Fitting a minibinder to a DUF2780 domain

This site on a DUF2780 domain-containing protein from Verrucomicrobiota poses a mixed chemical problem. Its leucines, isoleucines and aromatic rings offer greasy surface to bury, but among them sit lysines and amides that need water or a polar partner. The structures and binding changes described here are all computed, not measured.

The target sequence is: MKTITRLLSTLALCALTIHTAQAFDLGKYTNKANEAISGGSTGSSQLLSLGTNLLKSFQGNEQATNAAKGLIKSFNAEHDLGVFNYYDQIKAAGLKPSQVQTWNDVKNPLSAIILERNFDFKESGLSDLVSKASGALQNNDSTSASNYLGQLKDAASLTSGQQLLLQKIQSNLFPVK

The starting binder, 65 residues forming three helices, is: MMSEEEFDKRKEELAEKLIDLIKKSPKGSPSRKRWISQLITLLAMAPSITAGELEEMKEELEKEE

Predicted structure:
């Protein structure tokens, strides 16, 4: 847990630094909000940043906006498998090119949060694979992520829930059109 | 029939109330977790939140008081 939390925080800070100027419509609350949620579950600050970017990009597309709202609520409810139903709805929402670009930028970093929350191994080899897969997802390196996730699938004894989550992450790896 | 300025004020008021509740609550409590989740939802959705959604969040918070 500590190692995975540090890696997610490190990579999330790089992503948050790139996008912090665009993160909050309520800008005067930025410091107070970050302080308040810093004690939350893994990925809370990253969810806020990625979710804000997604909803700003999706403005004007009611179907995509409603799907993104459901995605955020599902993440907050820790209903991680349900998040992927909203991935499906976003893909079906008739996104314009700029919205497709935002979705392709955001979906793999979002999947990294799910990976980190559900794949916590004591074995250092498996923990290292999760860290590598998470880093690849956060960097949108779909090829490396596919490789590390495949190695994890082959090397670990996964529960049926973990197998299904992995399948969902893998099926959403590559850019959509 | 709310003006854009009044709507923004209501979003700010709810955010401030949630932050205050979180700060006063015990770490690890179920209420703190719920309020953090509501704050994330409000702030992330703020660009496209509807008046109905904002009122729903406000009503849910008032039931807990």
């Amino acid at each position: 847990m500590k190692t995975i939390t540090r890696l997610l925080s490190t990579l999330a800070l790089c992503a948050l630094t790139i996008h912090t100027a665009q993160a909050f419509d309520l800008g005067k609350y930025t410091n107070k909000a970050n302080e308040a949620i810093s004690g939350g579950s893994t990925g809370s600050s990253q969810l806020l940043s990625l979710g804000t970017n997604l909803l700003k990009s999706f403005q004007g597309n009611e179907q995509a906006t409603n799907a993104a709202k459901g995605l955020i609520k599902s993440f907050n409810a820790e209903h991680d498998l349900g998040v992927f139903n909203y991935y499906d709805q976003i893909k079906a929402a008739g996104l314009k090119p700029s919205q497709v670009q935002t979705w392709n930028d955001v979906k793999n970093p979002l999947s990294a949060i799910i990976l980190e929350r559900n794949f916590d191994f004591k074995e250092s080899g498996l923990s290292d694979l999760v860290s590598k897969a998470s880093g690849a997802l956060q960097n949108n390196d779909s090829t490396s992520a596919s490789n590390y996730l495949g190695q994890l699938k082959d090397a670990a004894s996964l529960t049926s829930g973990q197998q299904l989550l992995l399948q969902k992450i893998q099926s959403n790896l590559f850019p959509v059109k | 029939m709310m003006s854009e300025e009044e709507f923004d004020k209501r979003k700010e008021e709810l955010a401030e109330k949630l932050i205050d509740l979180i700060k006063k609550s015990p770490k690890g409590s179920p209420s703190r977790k719920r309020w953090i989740s509501q704050l994330i939802t409000l702030l992330a959705m703020a660009p496209s939140i509807t008046a109905g959604e904002l009122e729903e969040m406000k009503e849910e918070l008032e039931k807990e008081e």

Would one expect the S48→A mutant to bind less well than this starting parent sequence? No, better binding is predicted. This binder loop residue keeps its backbone hydrogen bond to target K69 and now also rests against target L55, which plausibly prefers a methyl group to a hydroxyl. A48 is carried forward.

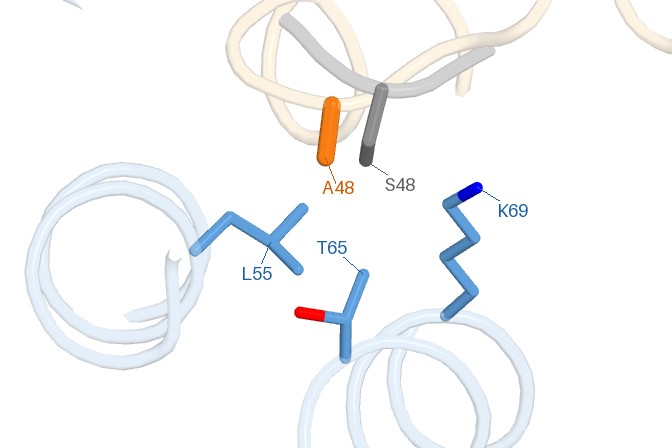
S48→A near target L55, T65 and K69, with the old side chain gray, the new one orange and target residues blue. In every panel, a dashed line is a polar contact in that particular model; the discussion ignores those that don't recur across predictions.

Do E12→L, S37→M and A44→F improve complementarity? No, predicted binding worsens sharply. In the parent sequence, E12 meets target F24 and Y29, S37 meets target N76, and A44 nestles against target L48, G51 and I72. The mutant cannot be placed reliably. Crowding at 44 is plausible, but unproven with three mutations at once.

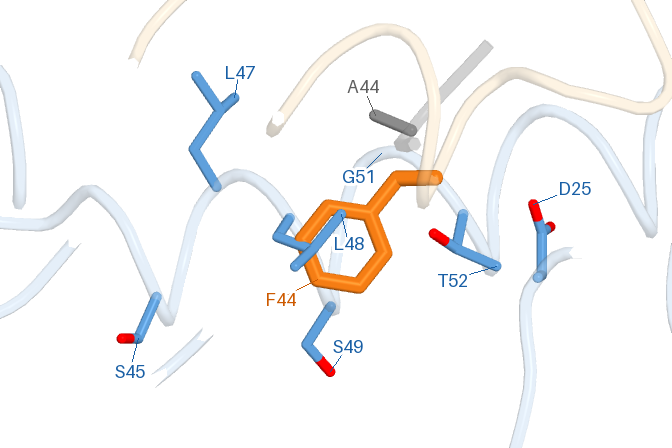
A44→F overlaid on the parent pose, near target L47, L48, G51 and T52.

Would a mutant with E12→K, I22→K and L39→F be preferred? No, the parent sequence is predicted to bind far better. The mutations reverse a charge beside target Y29, add one against target A36 and put a ring against target A33. No dependable binding arrangement emerges, so the cause stays open.

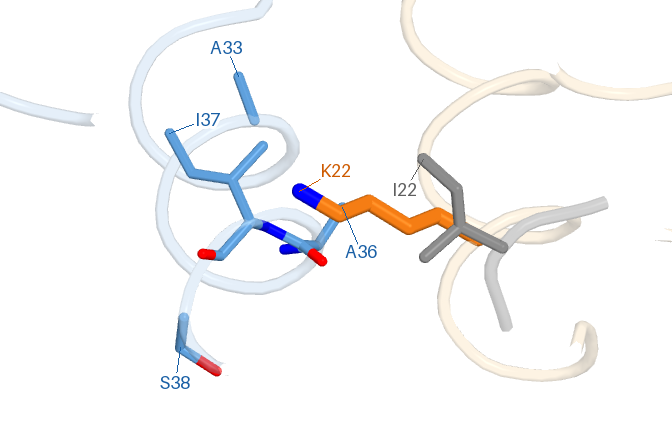
I22→K overlaid on the parent pose, near target A33, A36 and I37.

Would you expect M45→N to help? No, it is predicted to hinder engagement greatly. From the second helix, methionine lies along target K69 and K73, whereas asparagine reaches only K69. A short amide probably cannot cover the lysines' hydrocarbon stems as well.

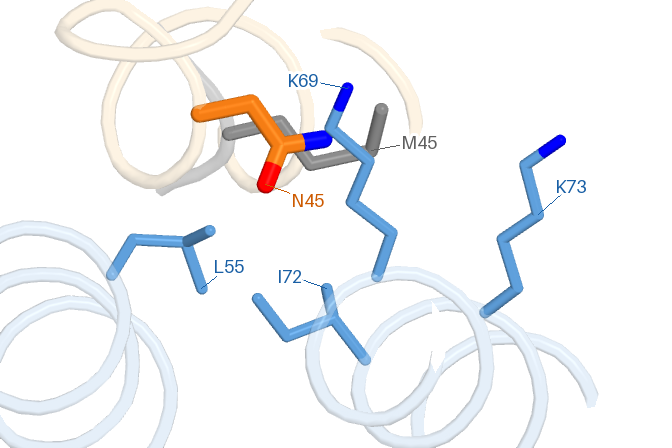
M45→N among target L55, K69, I72 and K73.

Is weaker binding expected with D8→I, E12→F and A44→W? Yes, much weaker binding is predicted. D8 and E12 both lean on target F24, so greasier replacements look reasonable, yet the mutant finds no convincing fit. Bulk at 44 is again only a suspect.

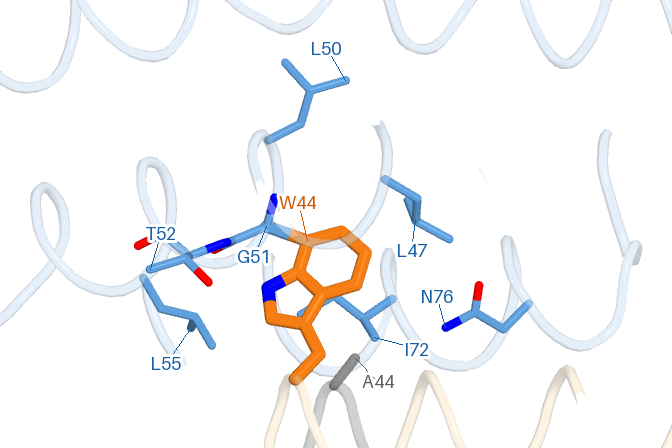
A44→W near target L47, G51, L55 and I72.

Does A46→V improve complementarity? Yes, modelled binding improves. At the end of the second helix, alanine makes no consistent contact, while valine reaches target F24 and L26, apparently burying more nonpolar surface. V46 joins the parent sequence.

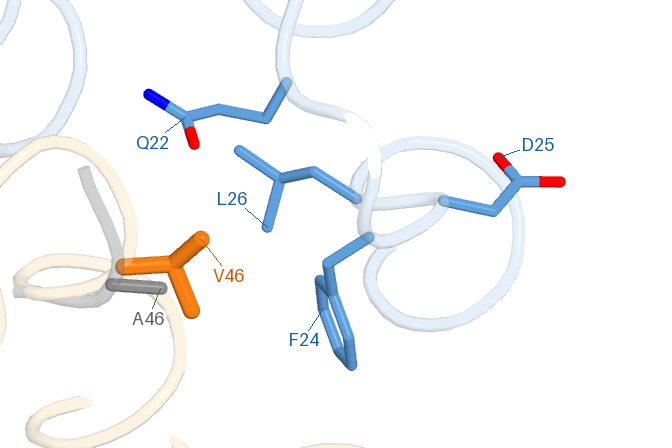
A46→V beside target F24 and L26.

Would the E16→L mutant be preferred? No, the prediction strongly favors the parent sequence. This first-helix glutamate lies against target Y29, hydrogen-bonds to it and forms a salt bridge with target K32. Leucine keeps only the packing, suggesting that the polar interactions matter.

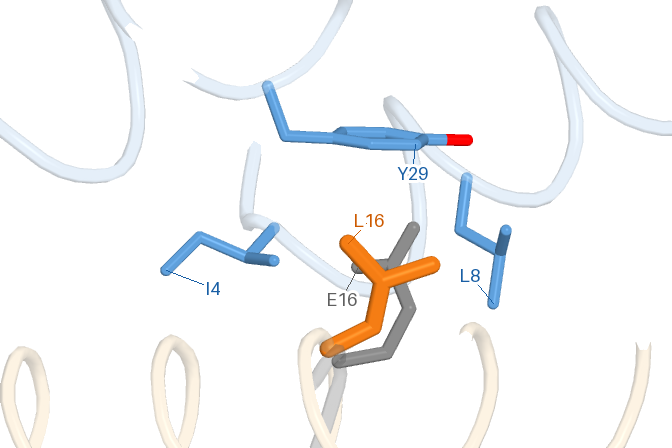
E16→L near target I4, L8 and Y29, with the old binder overlaid on the new pose.

Would you expect E16→I, I19→Y and R32→I to help? No, they are predicted to hinder binding badly. Position 16 again loses its polar bonds, and binder R32's hydrogen bond to the backbone of target A36 disappears. Y19 simply meets target K32, as isoleucine did. The lost bonds offer a likely explanation.

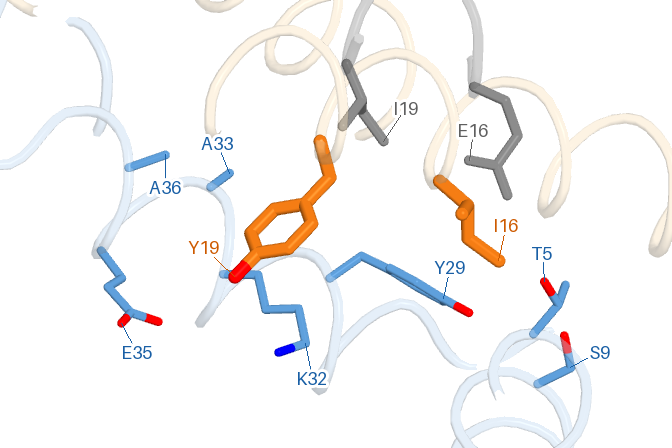
I19→Y and E16→I near target Y29, K32, A33 and A36.

Would one expect the A44→T mutant to bind less well? Yes, a large loss is predicted. Threonine keeps target I72 but trades target L48 for L55, and the binder shifts. Even a modest, branched polar side chain seems too much here, consistent with the earlier aromatic mutants.

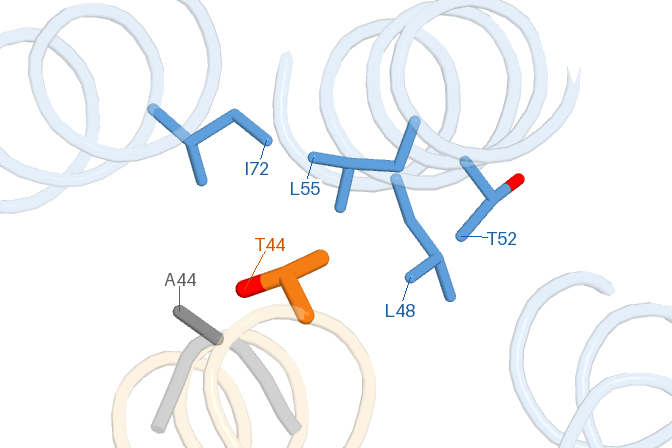
A44→T among target L48, T52, L55 and I72, with the old binder overlaid on the new pose.

Do I19→Y, S37→E and V46→T improve complementarity? No, computed binding is far worse. Y19 spreads over target K32, A33 and A36, and E37 reaches target K73 while hydrogen-bonding to N76. But the binder moves, and T46 leaves target F24 and L26 to bond with Q59. Losing that nonpolar patch may outweigh the gains.

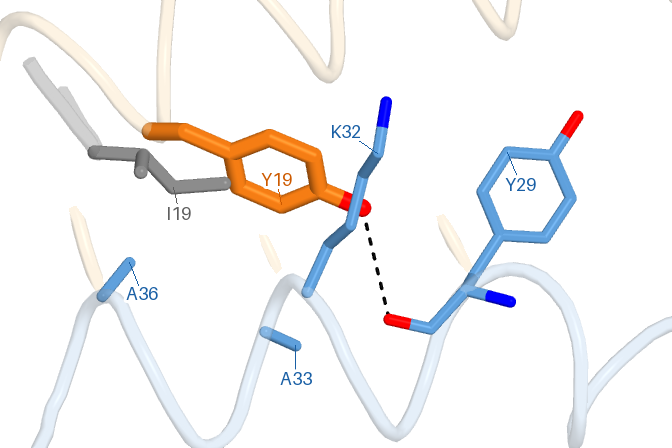
I19→Y beside target Y29, K32, A33 and A36.

Would a mutant with E4→D, I36→T and L39→E be preferred? No, the parent sequence is expected to bind much better, and the mutant has no trustworthy placement. Binder E4 has no regular target partner, but I36 and L39 cover target I37 and A33. Making that pair polar may be the trouble.

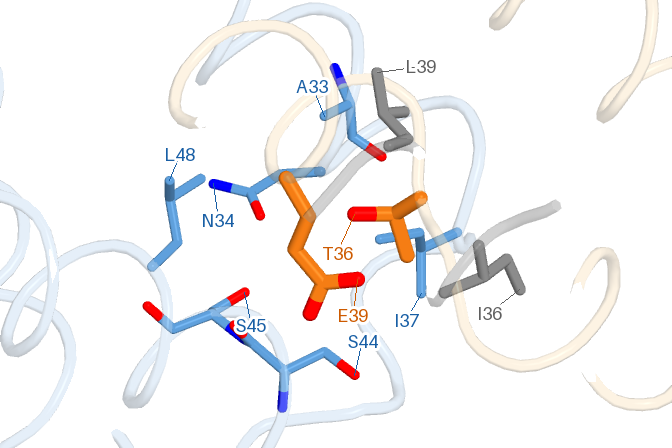
L39→E and I36→T overlaid on the parent pose, near target A33, I37, S44 and L48.

Would you expect D8→N to help? No, predicted engagement is about the same. Aspartate touches target A23 and F24, while asparagine keeps F24 and hydrogen-bonds to the backbone of target Q22. The charge seems dispensable, and D8 stays.

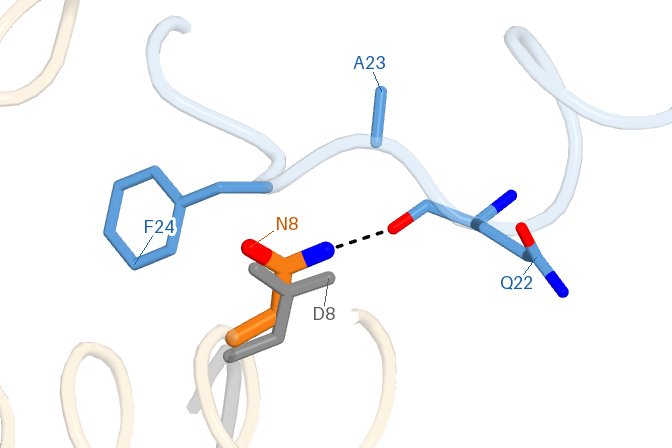
D8→N beside target Q22, A23 and F24.

Is weaker binding predicted with K23→F, A48→L and T50→A? Yes, far weaker binding is expected. In the parent sequence, K23 meets target A36, A48 meets target L55 and K69, and T50 grazes that lysine. With no reliable model of the mutant complex, contacts cannot explain the loss.

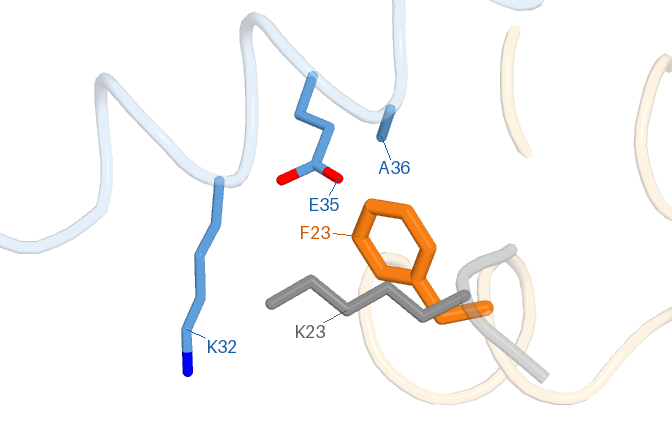
K23→F near target K32, E35 and A36.

Does M45→H improve complementarity? No, predicted binding falls steeply. Histidine keeps target L55 and K69 but exchanges K73 for I72, and binder I40 loses target I37 and N76. Like asparagine, it seems a poor substitute for a long, flexible, nonpolar chain.

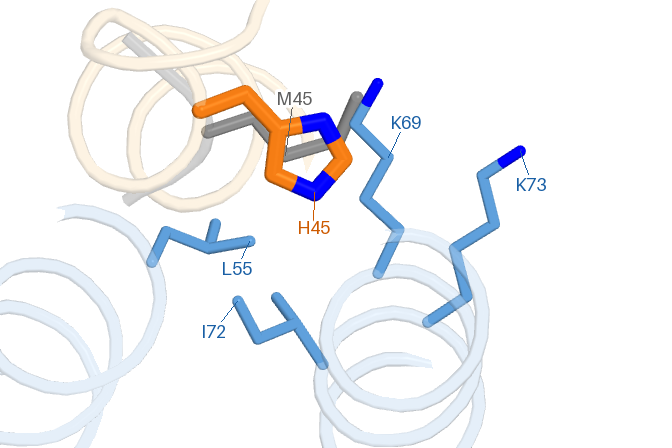
M45→H among target L55, K69, I72 and K73.

Would a mutant with A15→M, E16→T and I19→W be preferred? No, the parent sequence is predicted to bind far better. All three residues normally face target Y29 or K32, and the mutant cannot be positioned with confidence. Losing E16 may suffice, though the added bulk could contribute.

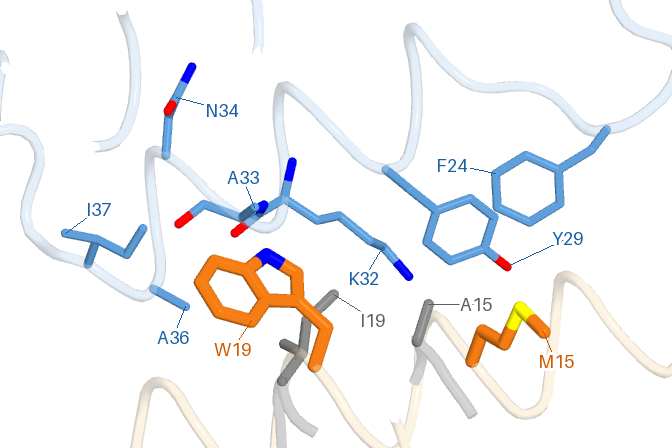
I19→W and A15→M overlaid on the parent pose, near target Y29, K32 and A33.

Would you expect K27→E to help? No, modelled engagement is essentially unaffected. This loop lysine only brushes target S38, and glutamate makes no lasting contact, so the charge probably matters little. K27 stays.

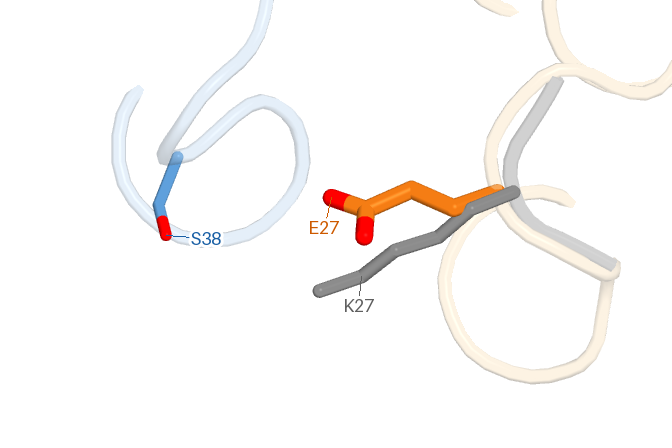
K27→E near target S38.

Is weaker binding expected with S37→K, L39→I and A51→P? No, better binding is predicted. K37 keeps serine's hydrogen bond to the backbone of target N76, adds one through its own backbone and lies against that residue. I39 touches target A33 more lightly than leucine did and skims target I37, while binder I19 gains target A33. Position 51 stays clear of the target. No single mutation can claim the credit, and all three are kept.

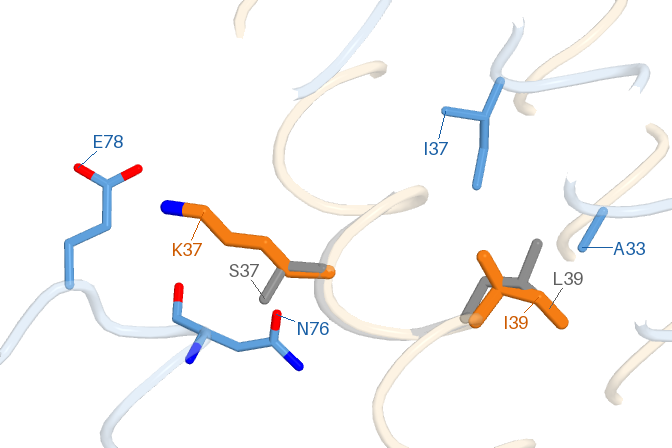
S37→K and L39→I near target A33, I37, N76 and E78.

The best design combines S37→K, L39→I, A46→V, S48→A and A51→P. It has a confidently modelled interface and is predicted to bind far better than the start.

Its sequence is: MMSEEEFDKRKEELAEKLIDLIKKSPKGSPSRKRWIKQIITLLAMVPAITPGELEEMKEELEKEE

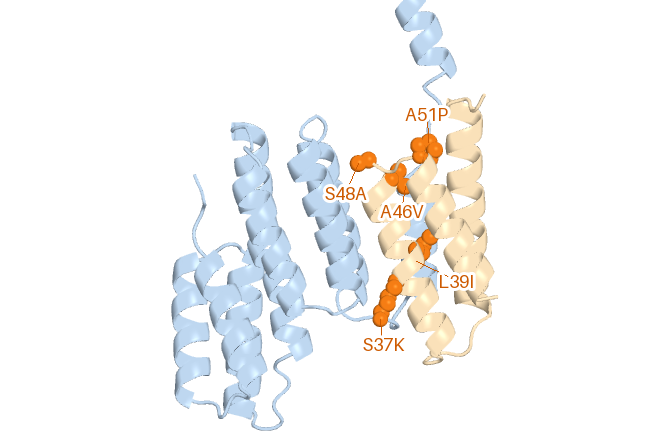
The final complex, with the target pale blue, the binder pale orange and side chains that differ from the start as orange spheres.

The predictions favor a closely fitted nonpolar core on the binder's second helix and the following loop: small alanine at 44, flexible methionine at 45, valine at 46 against target F24 and L26, and alanine at 48 against target L55. Binder I40, L43 and P47 also cover the target's leucines, though they were never varied.

Around that core, the predictions favor keeping polar partners, especially binder E16 for target Y29 and K32. Binder K37 and T41 bond to target N76, and E53 pairs with target K69, although their individual worth is untested. Binder positions 8 and 27 tolerate the charge changes tried. The models argue against enlarging 44, putting a polar residue at 45, or giving up the glutamate at 16 for more grease.